Scientist: The target is Mini-ribonuclease 3 from Bacillota: MEIQNVKALLIEGVQGGIKPNEVSSLALAYIGDAIYEIFVRTLVLSKGNAPVNKLHKQSKEYVNAKGQAEMYKVIAECFTEEEKAVFRRGRNAKSYTTPKNMDIADYRHATGLEALFGYLYLKGDMKRAIELFEKGVSAL

The starting minibinder is: SLEFEIEDAEEQVSDIVAQLEEGPQQMEAYGVQVVASLARNNASSEYFRRLRRILRDQLRENRGSPAAVRFLRNSLRALDRIEAAYEAAGGDDQ

Here is the predicted structure of the unmutated complex.
């Protein structure tokens, strides 16, 4: 049951039993944050082996809200209508508090982008997620 | 692109206004912070002009909502302050 969803997504590259349209925007961002982090850490390690504290430092520039918001500006020109709708729901997700040391618009755009990565992952479309990630990274 | 950022801003402003009819009081101040953040992040004379138009159009459309009116008026004031700071720093010639 549950482990087959993981196998379907990560091994077979197809949608498992989780229907992404039934997942809340913040839950999509929750899983999308992890997917984005895997992409970033793989990219950073691929550029050169280094002590772990240096790898973490290099990764932070991509995974903080400002880095993700900058990537959004490049990637957004490529969104399909479906992808735009998912991004908008994540960006517009209700937040009654503002991260104290974080720009609000950057935070909202980062949440939208994370929701989109989560959506594409749960949909079984990692190829599309990687395509968008590559485009964003190339512009940084 | 400018047009994409304007569309993004218009959608966020419209969504905030809609939420104010049913949302908690915190949304007014939060919404003004969102508008101010967008203005600072996309600063240009043309962006300020387009965002001001969006806010004024929403104000016209929502005269009957005191919460929306407060949000939109405060957002216009924030935009004026941000634009003034932008011009003092050299404006589009930076």
């Amino acid at each position: 049951m549950e482990i087959q969803n993981v196998k379907a997504l990560l091994i077979e590259g197809v949608q498992g039993g989780i229907k992404p349209n039934e997942v809340s925007s913040l839950a999509l961002a929750y899983i999308g944050d992890a997917i984005y982090e895997i992409f970033v850490r793989t990219l950073v390690l691929s550029k050169g082996n280094a002590p772990v504290n240096k790898l973490h430092k290099q990764s932070k520039e991509y995974v903080n809200a400002k880095g993700q918001a900058e990537m959004y500006k490049v990637i957004a020109e490529c969104f399909t209508e479906e992808e735009k709708a998912v991004f908008r729901r994540g960006r517009n997700a209700k937040s009654y508090t503002t991260p104290k040391n974080m720009d609000i618009a950057d935070y909202r755009h980062a949440t939208g982008l994370e929701a989109l990565f989560g959506y594409l992952y749960l949909k079984g479309d990692m190829k599309r997620a990687i395509e968008l990630f590559e485009k964003g990274v190339s512009a940084l | 692109s400018l047009e994409f950022e304007i569309e993004d801003a218009e959608e966020q402003v419209s969504d905030i206004v809609a939420q104010l009819e049913e949302g908690p009081q915190q949304m007014e101040a939060y919404g003004v912070q969102v508008v101010a953040s967008l203005a600072r992040n996309n600063a240009s004379s043309e962006y300020f002009r387009r965002l001001r138009r969006i806010l004024r159009d929403q104000l016209r459309e929502n005269r009957g909502s005191p919460a929306a009116v407060r949000f939109l008026r405060n957002s216009l004031r924030a935009l004026d302050r941000i634009e003034a700071a932008y011009e003092a720093a050299g404006g589009d010639d930076q």

Colleague: Every structure and outcome we discuss is computed, not measured.

Scientist: The first trial is D8Y. The binder's D8, in helix 1, hydrogen-bonds to the target's Y72 and H109 and forms a salt bridge with R91. What does tyrosine do?

Colleague: It is predicted to be very harmful, leaving no reliable binding pose. Tyrosine probably crowds a site suited to a small carboxylate, and it cannot balance the arginine's charge.

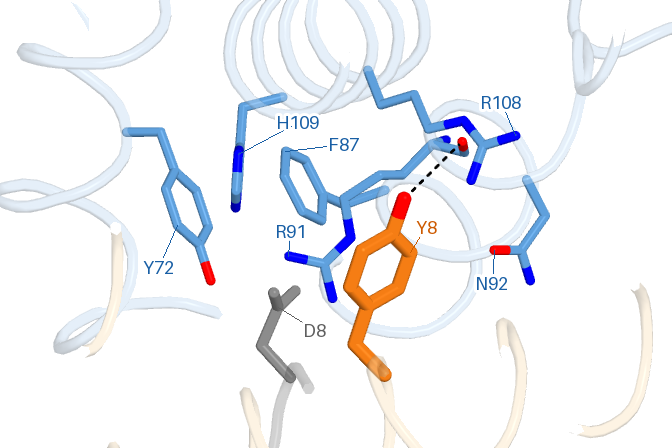
D8Y near the target's Y72, R91 and H109, with the old side chain gray, the new one orange and target residues blue. In every panel, a dashed line is a polar contact in that particular model; only those that persist from model to model count as bonds in the text.

Scientist: The starting design remains the reference, then. Its Q12, also in helix 1, lies against the target's R91 and hydrogen-bonds to R108 and H109. What about Q12L?

Colleague: The predicted effect is strongly negative, and the binder's placement becomes uncertain. A branched, greasy side chain may fit poorly among those polar groups.

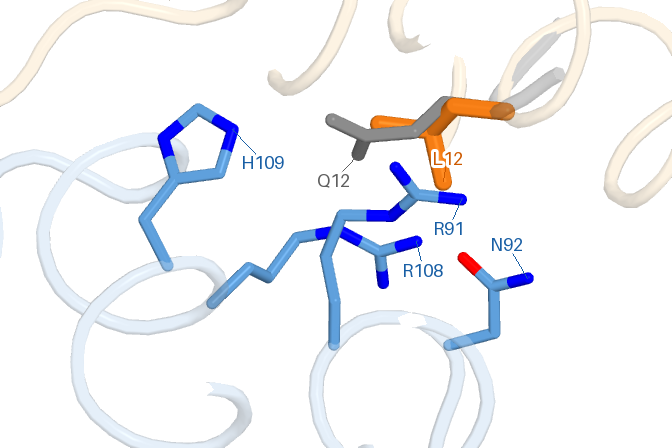
Q12L laid onto the reference pose, beside the target's R91, R108 and H109.

Scientist: In helix 2, Y30 rests on the target's S95, I104 and R108, and hydrogen-bonds to that arginine. How does Y30R fare?

Colleague: It is predicted to be very harmful too, with no dependable pose. Putting a positive charge next to R108 probably causes repulsion.

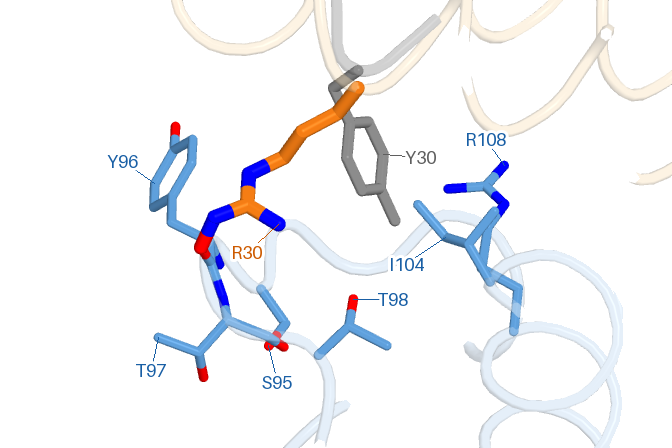
Y30R with the target's S95, I104 and R108.

Scientist: Further along that helix, N41 hydrogen-bonds to the target's D103 and D106. What happens with N41W?

Colleague: The predicted effect is strongly negative, and no convincing complex emerges. The large indole is probably a poor substitute for a compact amide facing aspartates.

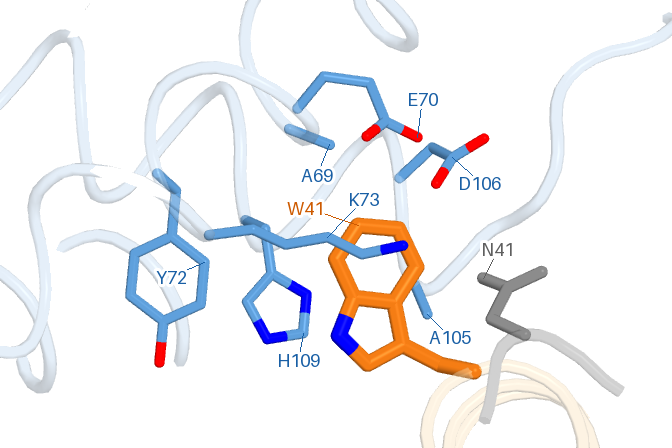
N41W near the target's A105, D106 and H109.

Scientist: Q12A removes the amide that bonds to the target's R108 and H109. What follows?

Colleague: The swap is predicted to be harmless but no improvement, so it isn't kept. Alanine only grazes R91. The binder's D15 gains salt bridges to R88 and R91, while E7 and E11 lose theirs to R88, and E11 picks up K84. That rearrangement may compensate. The glutamine's hydrogen bonds seem dispensable, so leucine's trouble was more likely its bulk or shape.

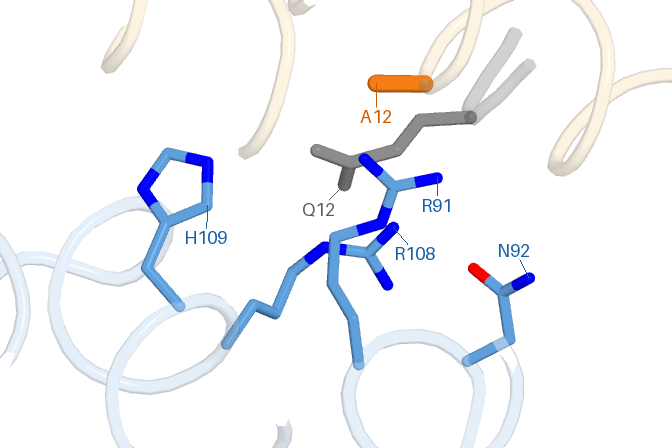
Q12A with the target's R91, R108 and H109.

Scientist: Next is V34W/S37M, in helix 2. V34 sits against the target's I104 and R108, while S37 touches A105 and hydrogen-bonds to its backbone and to D103.

Colleague: The pair is predicted to be very harmful, and the docking becomes unreliable. Larger side chains may hold the helix off the target, and methionine cannot replace the serine hydroxyl. Either swap could be responsible.

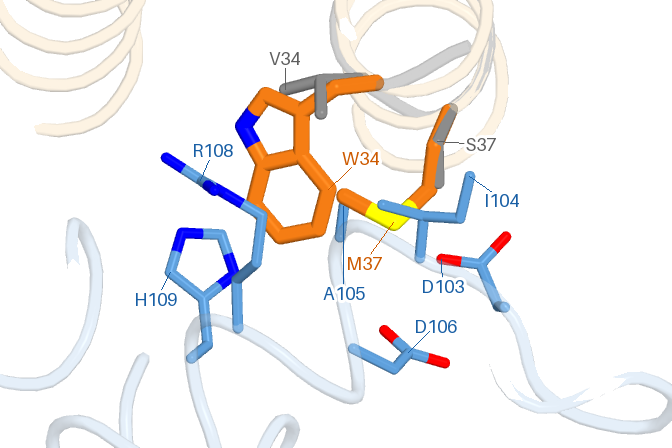
V34W/S37M laid onto the reference pose, near the target's D103, I104, A105 and R108.

Scientist: What about Q12E/V34F? That changes the glutamine bonded to the target's R108 and H109, and the valine against I104.

Colleague: The predicted effect is strongly negative, again without a trustworthy pose. Glutamate might seem suited to the nearby arginines, but we can't separate its effect from phenylalanine's. Both trials with a ring at position 34 suggest limited room, without proving it.

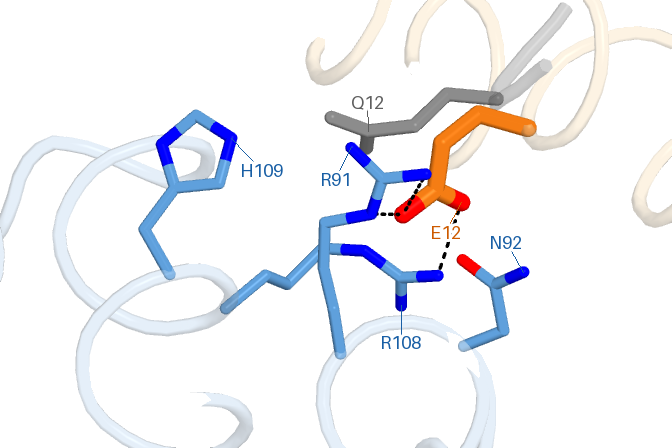
Q12E beside the target's R91, R108 and H109.

Scientist: N41Y replaces the amide facing the target's D103 and D106 with a ring that carries a hydroxyl. How does that go?

Colleague: It is predicted to be very harmful, with no settled placement. Tyrosine and tryptophan can both donate a hydrogen bond, so size or geometry is the likelier problem.

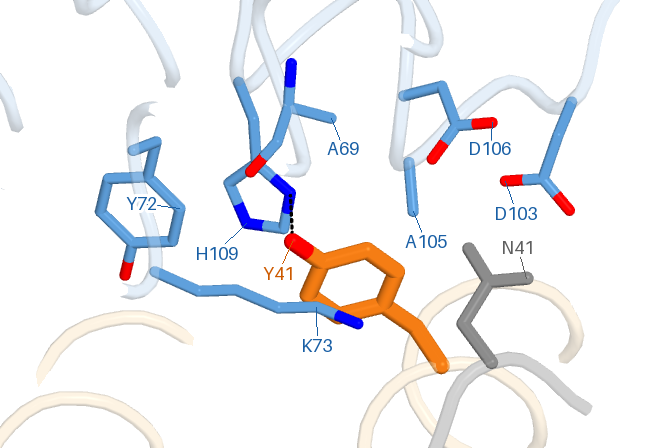
N41Y near the target's D103, D106 and H109.

Scientist: E10A changes a helix 1 residue with no lasting target contact. Does it matter?

Colleague: It is predicted to be helpful, and this design becomes the reference. A10 makes no steady contact either. The binder's E11 trades its salt bridge with R88 for a hydrogen bond to N92, and Q19 bonds to the N92 backbone. Alanine may stabilize the helix or ease repulsion among the binder's acids, but no direct contact explains the gain.

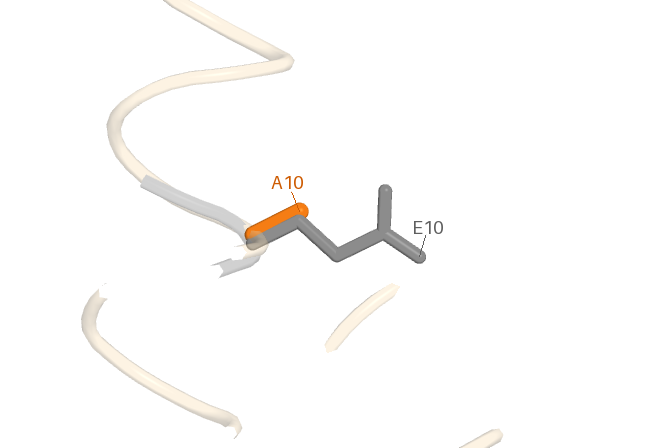
E10A, with no target residue close enough to draw.

Scientist: Now D15N/N42D. D15, in helix 1, leans on the target's N92, and N42, in helix 2, just brushes K73.

Colleague: The predicted effect is negative, so we keep E10A alone. Both new residues make much the same contacts as the old ones. The binder's S1 gains a backbone hydrogen bond to E77, while D8 stops packing against H109. Losing an acid near the target's arginines may cost something, though neither swap is isolated.

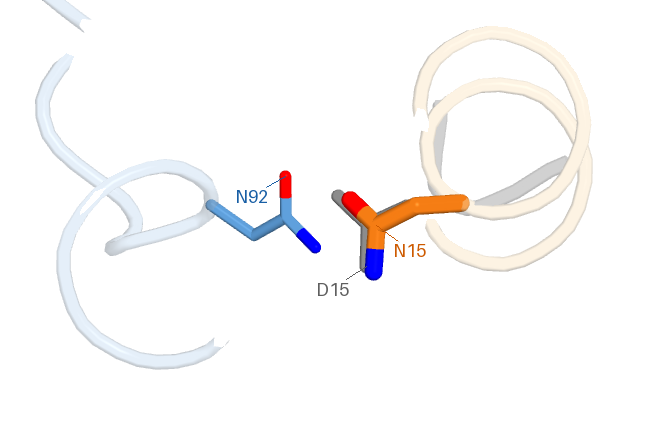
D15N beside the target's N92.

Scientist: And V35I, at a helix 2 position that has no steady contact with the target?

Colleague: It is predicted to be harmless, with no real gain, and the reference stands. Isoleucine also stays out of the interface, which may be why it is tolerated. The binder's Y30 gains a hydrogen bond to T98 but stops packing against R108, and the E7 and E11 links to R88 and N92, respectively, disappear.

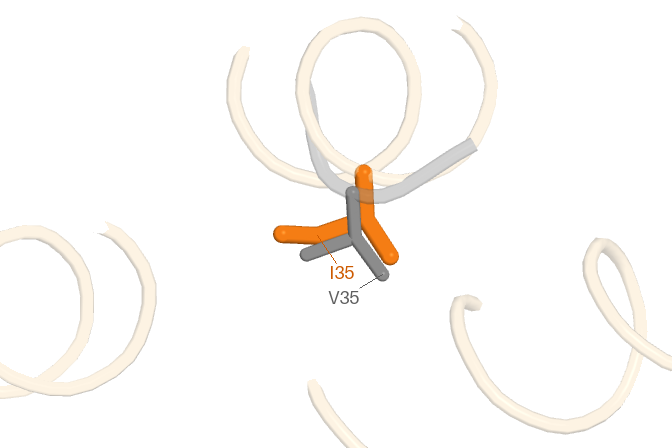
V35I, with no target residue near enough to show.

Scientist: Then comes E11H/D15S, in helix 1. E11 touches the target's R88, pairs with R91 and hydrogen-bonds to N92, which D15 also touches.

Colleague: The predicted effect is strongly negative, and no credible pose remains. Stripping both acids from beside R88 and R91 probably spoils the charge match, though their separate shares are unknown.

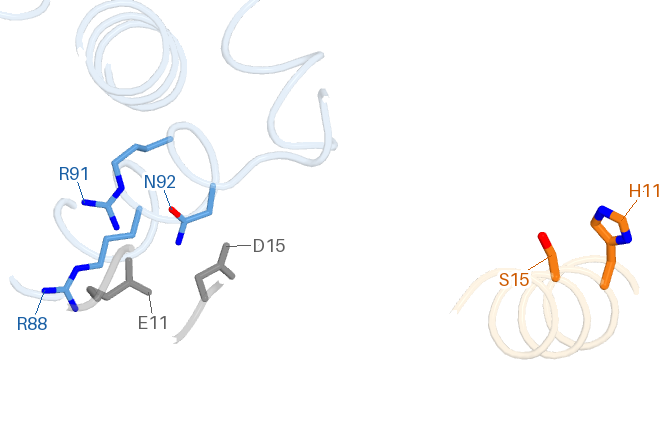
E11H/D15S laid onto the reference pose, with the target's R88, R91 and N92.

Scientist: P24 sits in the loop between the two helices, against the target's Y96. What does P24D do?

Colleague: It is predicted to be helpful and joins E10A in the reference. D24 forms a salt bridge with the target's K94, while the binder's E22 loses its own. M27 now touches that lysine, and Y30 loses packing against R108. Aspartate may simply be a better-placed partner for K94.

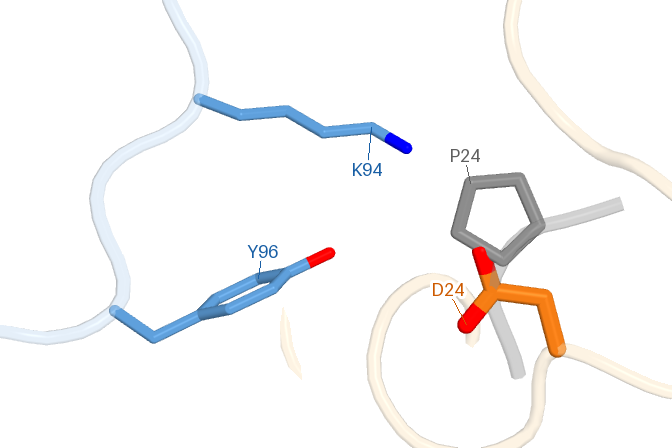
P24D with the target's K94 and Y96.

Scientist: In helix 2, L38 rests on the target's A105. How about L38M?

Colleague: Although the swap is chemically mild, it is predicted to be very harmful. Methionine hardly reaches A105, and the binder also loses D8's packing against H109 and E11's bond to N92, though E11 regains R88. Leucine's branched shape probably seats the helix better than a flexible, unbranched chain.

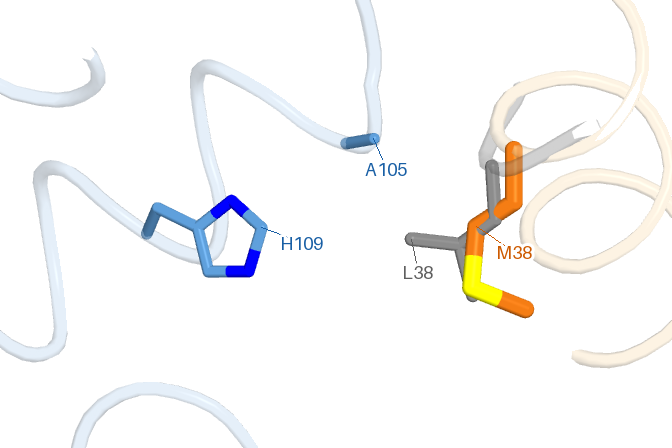
L38M beside the target's A105 and H109.

Scientist: Next is Q25D/Y30E, both in helix 2. Q25 has no stable contact, while Y30 now touches the target's Y96 and I104 and hydrogen-bonds to R108.

Colleague: The predicted effect is positive, and both swaps enter the reference. E30 still touches I104 and forms a salt bridge with R108, while D25 stays clear of the target. The binder's F4 and E5 gain contact with K73, E11 exchanges N92 for R88, and M27 leaves K94. Charge pairing at position 30 would fit the opposite result with arginine, but D25 may contribute too, perhaps by stabilizing the start of its helix.

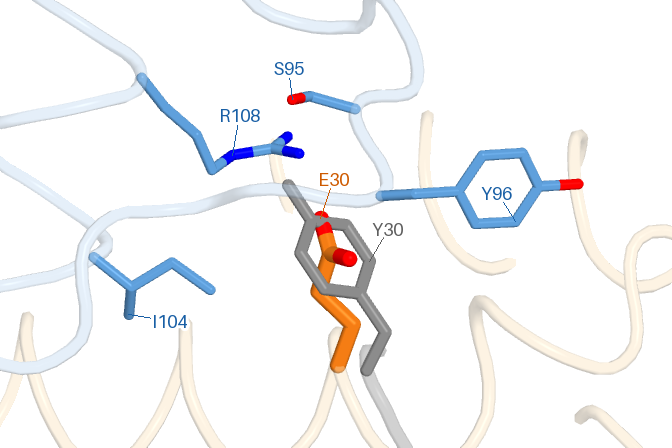
Y30E with the target's Y96, I104 and R108.

Scientist: What about Q12M? The glutamine still lies against the target's R91 and bonds to R108 and H109.

Colleague: It is predicted to be very harmful and is dropped. Methionine lies against R91 and R108 without the hydrogen bonds, and the binder's Q33 loses contact with I104. Since alanine was tolerated, the likely problem is nonpolar bulk in a polar site, as with leucine.

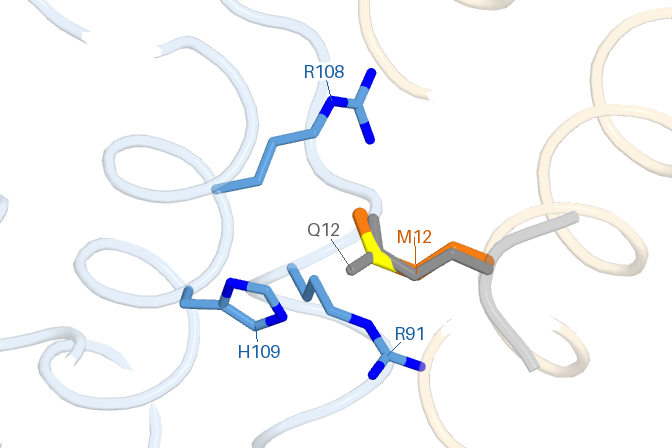
Q12M among the target's R91, R108 and H109.

Scientist: Which design is best overall?

Colleague: E10A/P24D/Q25D/Y30E, which is predicted to be far better than the start and has a confidently modelled interface. Its sequence is: SLEFEIEDAAEQVSDIVAQLEEGDDQMEAEGVQVVASLARNNASSEYFRRLRRILRDQLRENRGSPAAVRFLRNSLRALDRIEAAYEAAGGDDQ

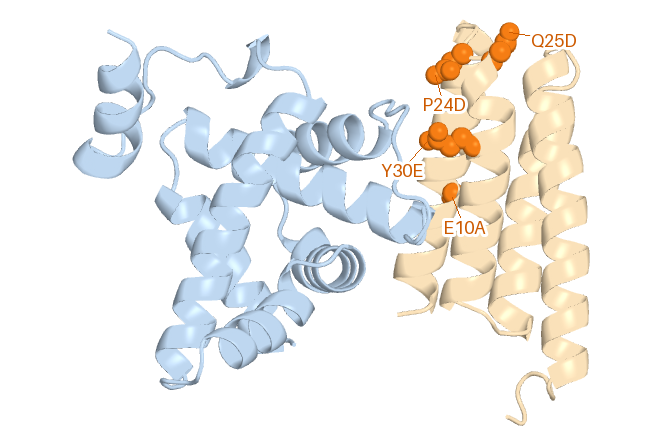
The final complex, with the target pale blue, the binder pale orange and the changed side chains as orange spheres.

Scientist: So what does this target want from a binder?

Colleague: The predictions favor acids facing its basic residues. In helix 1, the binder's D8 pairs with R91 and bonds to Y72 and H109, while E11 and D15 engage R88 and R91, and E5 meets K73. Further on, D24 pairs with K94 and E30 with R108.

They also favor a close fit of modest side chains along helix 2: V34 against the target's I104 and R108, S37 and L38 against A105, and N41 bonded to D103. F4 covers Y72, K73 and A76, though it was never varied. Position 12 accepts glutamine or alanine, and alanine is favored over glutamate at position 10, outside the interface.

They argue against aromatic rings at 8 and 41, larger nonpolar residues at 12, arginine at 30 and methionine at 38. On the weaker evidence of paired swaps, they also discourage enlarging 34 and 37 or removing the acids at 11 and 15.